# Substitutions in a minibinder against a bacterial activator domain protein

The target is a bacterial transcriptional activator domain-containing protein from Anaerolineae.

Target sequence: MAEDRYTDWVIEMRREIASDFCDLLTLLADVYAALGQYPQAIDAGETALRKDPLLESVYRRLMRYHYCQGEKGQALRVYRDCLKLFEELFGESPTLATRELHQAIAGDQPVDCLAKE

Starting binder: DELEEIVLFLKSFLRFLIYVEEKFEVFADNEELDEEFEETIDRDLREIIKFFRKRFRSAKDYFKRVIKDKKKR

All structures and binding outcomes here are computed predictions, not experimental measurements.

## 1. L3F and I41T

Together, L3F in binder helix 1 and I41T in helix 2 were predicted to diminish binding. Phenylalanine kept the leucine's contacts with target A34 and L35 but lost V31. Threonine, smaller and more polar than isoleucine, let go of target Y6 and W9. Either loss could have mattered.

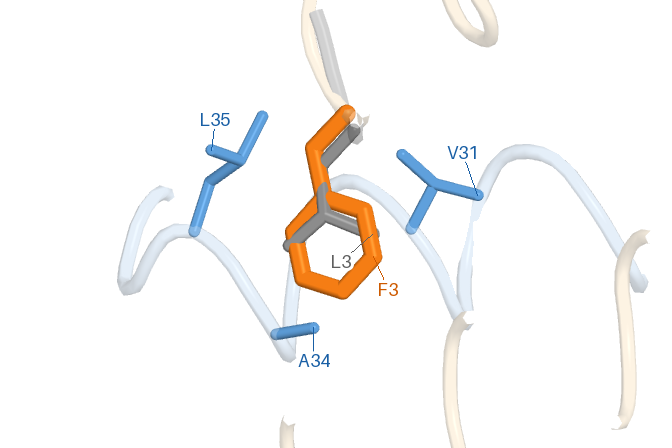
L3F beside target V31, A34 and L35, with the old side chain gray, the new one orange and target residues blue. Here and below, any dashes link polar atoms that lie close in one sampled model; the text follows the consensus of the predictions, so the two can differ.

## 2. V7I, E25Q and A28F

The helix 1 substitutions V7I, E25Q and A28F scored about level with the start and were not kept. Isoleucine preserved the nonpolar contacts with target L28, V31 and Y32. Glutamine replaced a salt bridge to target R14 with a hydrogen bond, while phenylalanine reached target V10 and R14. Gains and losses may have balanced.

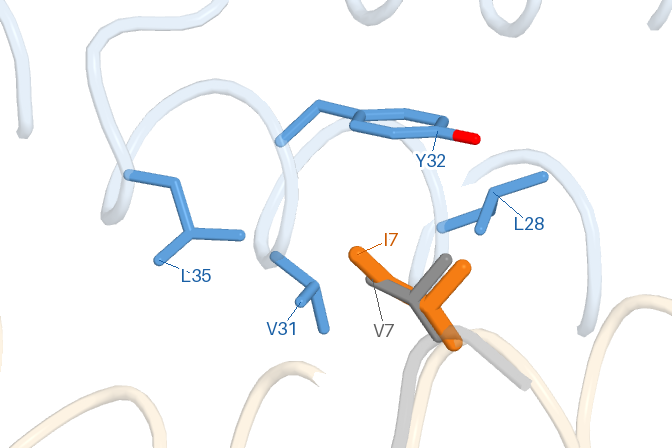
V7I with target L28, V31, Y32 and L35.

## 3. L17V and F27L

L17V and F27L, both in helix 1, were predicted to be harmless but no improvement. L17 had touched target I17, D20, F21 and L24, whereas the shorter valine retained only F21. Leucine at position 27 merely grazed target Y6. The thinner contacts do not explain the unchanged outcome.

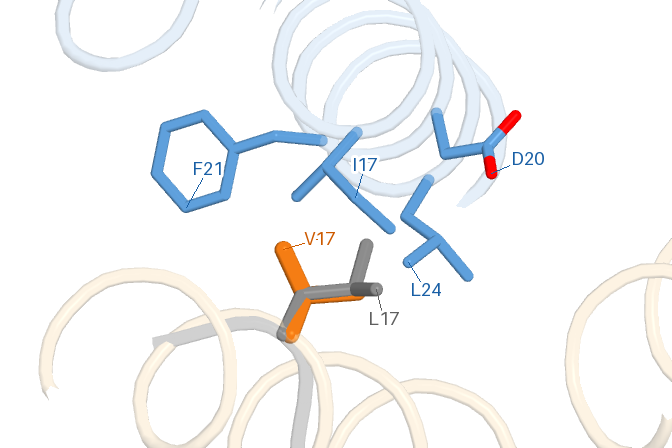
L17V with target I17, D20, F21 and L24.

## 4. L10R and E21R

For L10R and E21R in helix 1, the predicted effect was strongly negative. The binder could not be placed reliably, so only the old contacts offer clues. Binder L10 had nestled among target L24, L27 and L28, a poor setting for a charge. Binder E21 had paired with target R14, which arginine would probably repel.

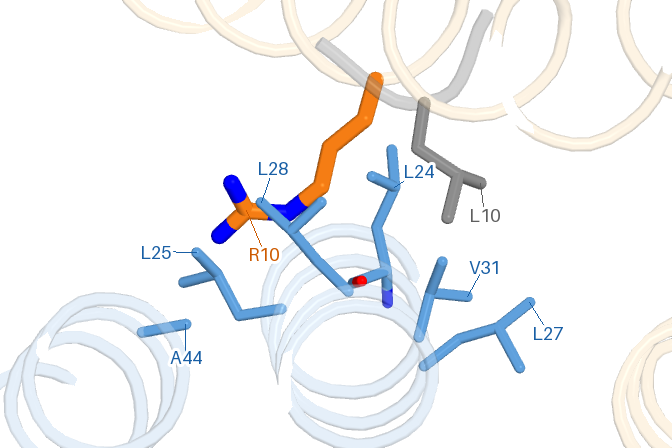
L10R laid onto the earlier design's pose, with target L24, L25, L27, L28, V31 and A44.

## 5. K11M and L33M

K11M in helix 1 and L33M in a loop left predicted binding about the same. The lysine had rested against target L28, while methionine only brushed L28 and Y32. Binder position 33 made no lasting contact in either form. The start remained the best design so far.

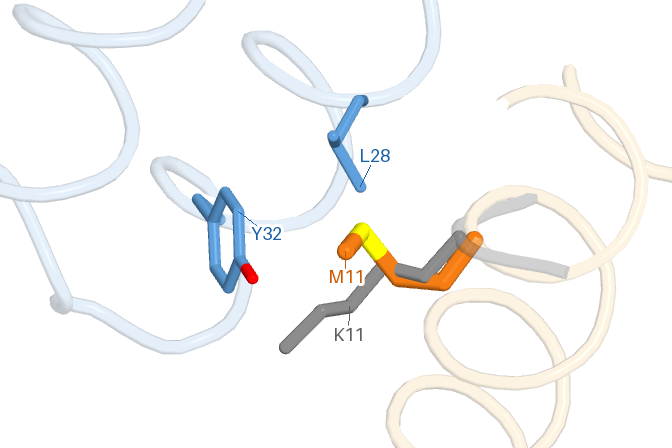
K11M with target L28 and Y32.

## 6. A28V, R46D and F63A

A28V in helix 1, with R46D and F63A in helix 2, was predicted to boost binding, and all three were carried forward. Position 46 traded packing against target W9 for a faint touch on M13. Positions 28 and 63 stayed at the fringe, near target R14 and L27 respectively. These contacts do not explain the gain, and no single substitution can take the credit.

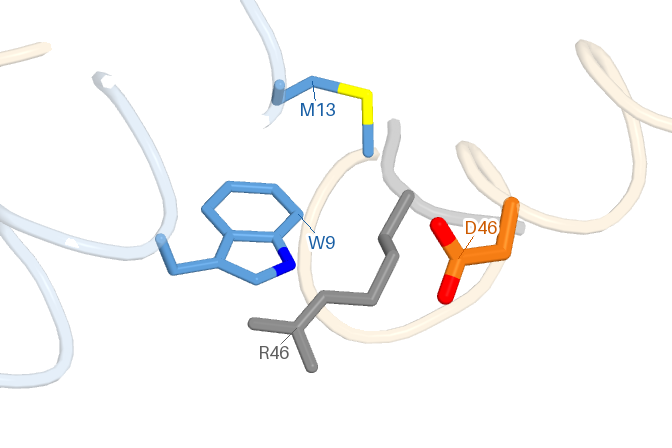
R46D with target W9 and M13.

## 7. F24L and I49G

With F24L in helix 1 and I49G in helix 2, the predicted effect was neutral, and neither was kept. Binder F24 had spanned target W9, V10, M13, R14 and I17, but leucine reached only W9 and M13. Glycine gave up the isoleucine's contact with target M13. This region apparently tolerated some loss of packing.

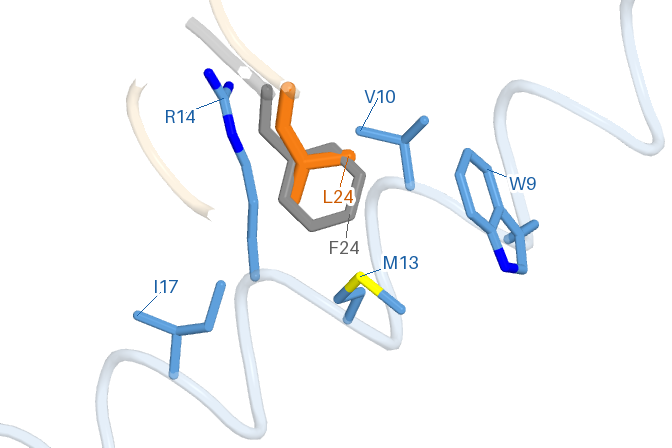
F24L with target W9, V10, M13, R14 and I17.

## 8. K11G and L17M

The helix 1 pair K11G and L17M scored below the best design so far. Methionine held target F21 but lost I17 and D20, and glycine removed a marginal contact with target Y32. Valine at position 17 had shed similar contacts without penalty in trial 3, so glycine's tendency to destabilize helices may have contributed.

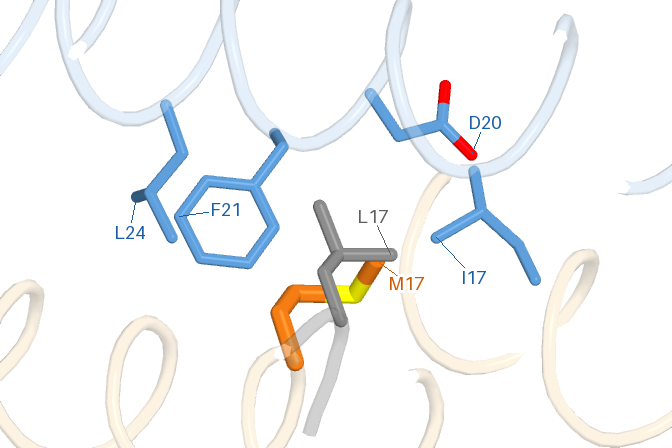
L17M with target I17, D20, F21 and L24.

## 9. L10Y and R53T

Combining L10Y in helix 1 with R53T in helix 2 was predicted to be very harmful. No trustworthy arrangement of the complex emerged. Tyrosine may have been too bulky or polar for target L24, L27 and L28, and threonine could not reproduce the arginine's salt bridges to target E16 and D20.

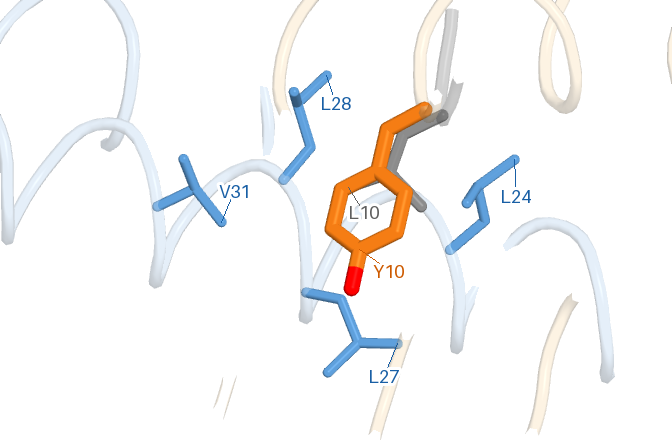
L10Y with target L24, L27, L28 and V31.

## 10. E21Q, F27T and A63F

E21Q and F27T in helix 1, plus the reversal A63F in helix 2, were predicted to diminish binding sharply. Glutamine lay against target I17 instead of pairing with R14, threonine lost target Y6 and V10, and phenylalanine settled against target L27. Trial 3 had tolerated losing the same salt bridge, so that loss alone is an unlikely explanation.

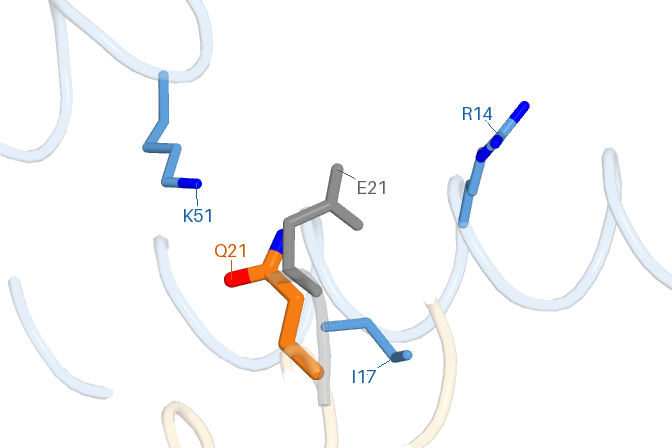
E21Q with target R14, I17 and K51.

## 11. L10V and L14Q

A variant with L10V and L14Q in helix 1 scored far below the best design so far. The binder shifted, with position 10 leaving target L27 and L28 to sit against F21 and L24. Binder L14 had covered target F21, L24 and L25, but glutamine kept only F21. A shorter side chain beside a polar one probably fitted this hydrophobic surface poorly.

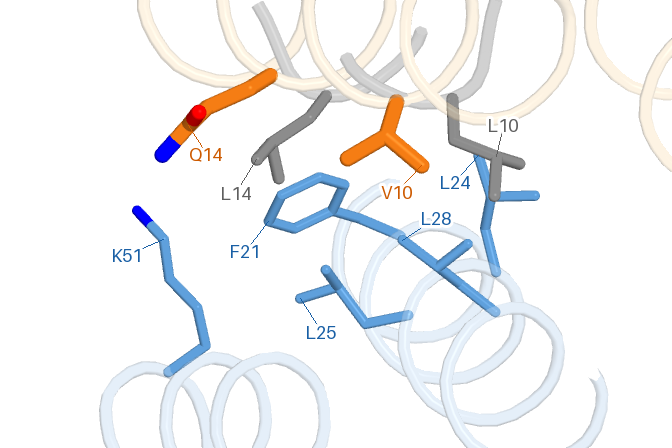
L10V and L14Q with target F21, L24, L25, L28 and K51, the old binder laid onto the new pose.

## 12. F13M, F24P and L45I

F13M and F24P in helix 1, with L45I in helix 2, made little predicted difference and were not retained. Methionine preserved contact with target L24, proline kept only target V10 and M13, and isoleucine engaged target W9 more fully. Proline usually disrupts helices, but its position late in this one may have limited the cost.

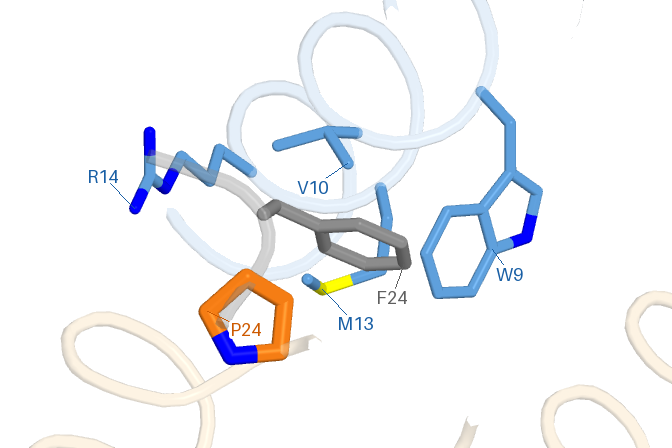
F24P with target W9, V10, M13 and R14, the old binder laid onto the new pose.

## 13. K11L and D42L

K11L in helix 1 and D42L in helix 2 were predicted to be helpful, and both joined the best design so far. Leucine at position 11 only skimmed target L28 and Y32. At position 42, where aspartate had made no stable contact, leucine lay against target Y6 and W9. Covering those aromatic rings plausibly helped, although the substitutions were not tested separately.

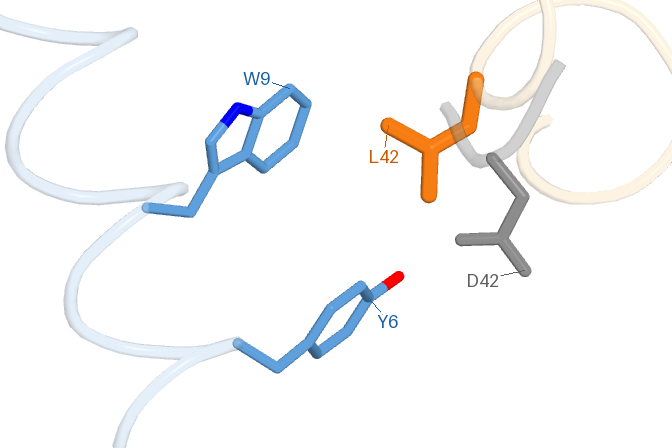
D42L with target Y6 and W9, the old binder laid onto the new pose.

## 14. L42M and K70R

The helix 2 substitutions L42M and K70R were predicted to be harmless, with no gain to carry forward. Methionine, also nonpolar, maintained the contacts with target Y6 and W9. Arginine lost the lysine's hydrogen bond to the backbone of target A34 and only brushed A34 and L35, suggesting that this bond was dispensable.

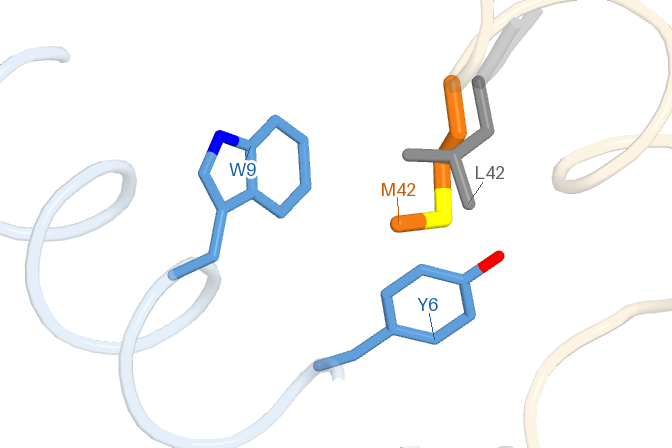
L42M with target Y6 and W9.

## 15. L17V and F24L

When L17V and F24L were combined in helix 1, the predicted effect was negative. Valine lost target I17 and D20, while leucine lost target V10 and I17. Each had been tolerated in earlier designs with other partners. Withdrawing both side chains from target I17 may have cost more, though trial 12 had lost contacts there without penalty.

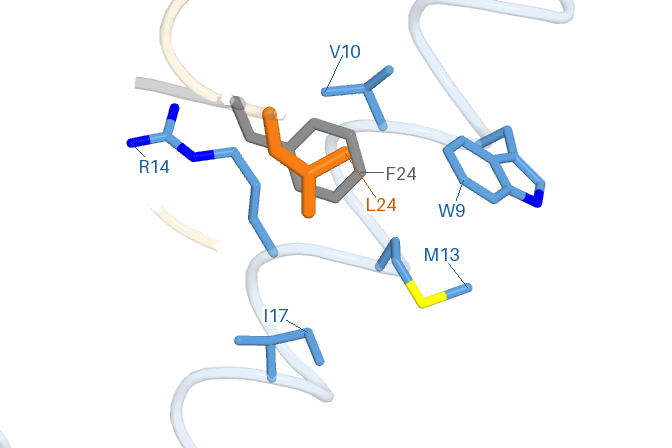
F24L with target W9, V10, M13, R14 and I17.

## 16. D1E and K70R

D1E at the binder's N-terminus and K70R in helix 2 scored on a par with the best design so far and were dropped. Glutamate lost a glancing contact with target L35, and arginine again gave up the hydrogen bond to target A34. Neither peripheral contact seemed important.

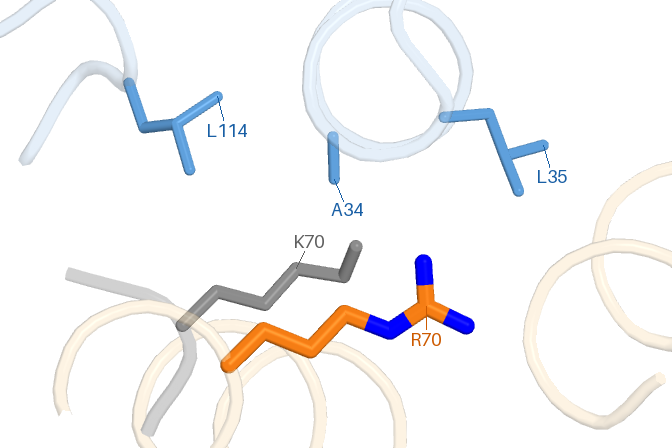
K70R with target A34, L35 and L114.

## 17. F27A and K64D

F27A in helix 1 and K64D in helix 2 were predicted neither to boost nor to diminish binding. Alanine lost target Y6 and V10, while position 64 exchanged contact with target E117 for a salt bridge to K116. That pairing, or a new contact between binder L33 and target V10, may have compensated.

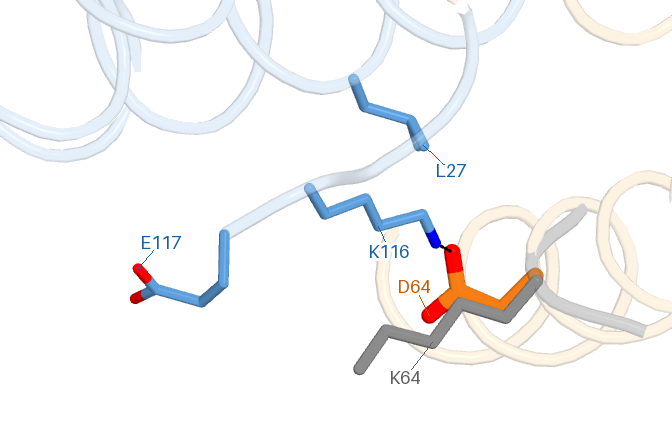
K64D with target L27, K116 and E117.

## 18. L11M and F24E

For L11M and F24E in helix 1, the predicted effect was neutral. Methionine, like leucine, stayed at the edge of target L28 and Y32. Glutamate surrendered most of the phenylalanine's packing but formed a salt bridge with target R14, as binder E21 lost its own. Once again, position 24 seemed not to need a ring.

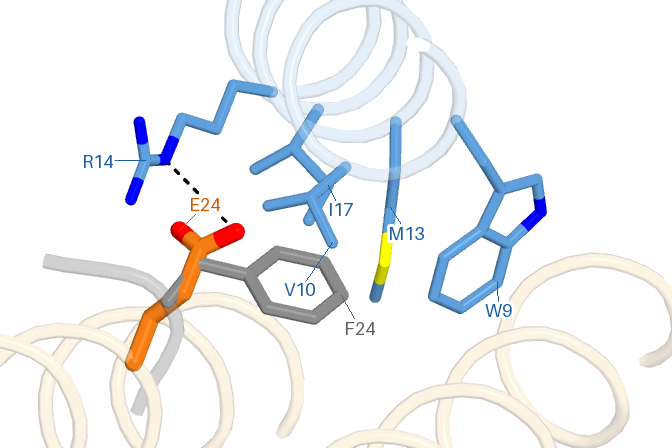
F24E with target W9, V10, M13, R14 and I17.

## The final design and what the predictions favor

The best design overall came from trial 13 and carried K11L, A28V, D42L, R46D and F63A. In predicted binding, it scored far above the start.

Final binder: DELEEIVLFLLSFLRFLIYVEEKFEVFVDNEELDEEFEETILRDLDEIIKFFRKRFRSAKDYAKRVIKDKKKR

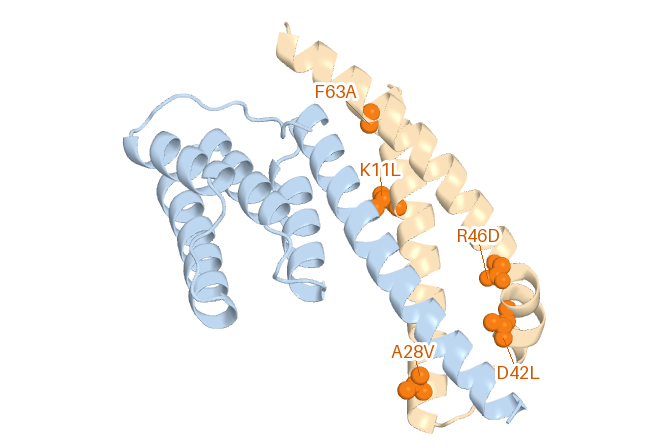
The whole final complex, with the target pale blue, the binder pale orange and side chains that differ from the start as orange spheres.

The predictions favor a hydrophobic face on binder helix 1, centered on leucines at positions 10 and 14 against target F21, L24, L25, L27 and L28. Nonpolar residues at binder positions 3, 7, 13 and 17 extend that face. On helix 2, they favor leucine or methionine at position 42 against target Y6 and W9, and keeping R53 opposite target E16 and D20. Binder F56 also covered target L24 and L27 but was never varied.

Binder position 24 accepted diverse side chains, and positions 1, 64 and 70 tolerated the changes tried. Because substitutions always came in groups, the cautions are inferences: avoid replacing binder L10, making position 14 polar, putting glycine at 11, or shrinking 17 and 24 together. The predictions also favor keeping glutamate at binder position 21 near target R14, since both variants that replaced it scored far lower.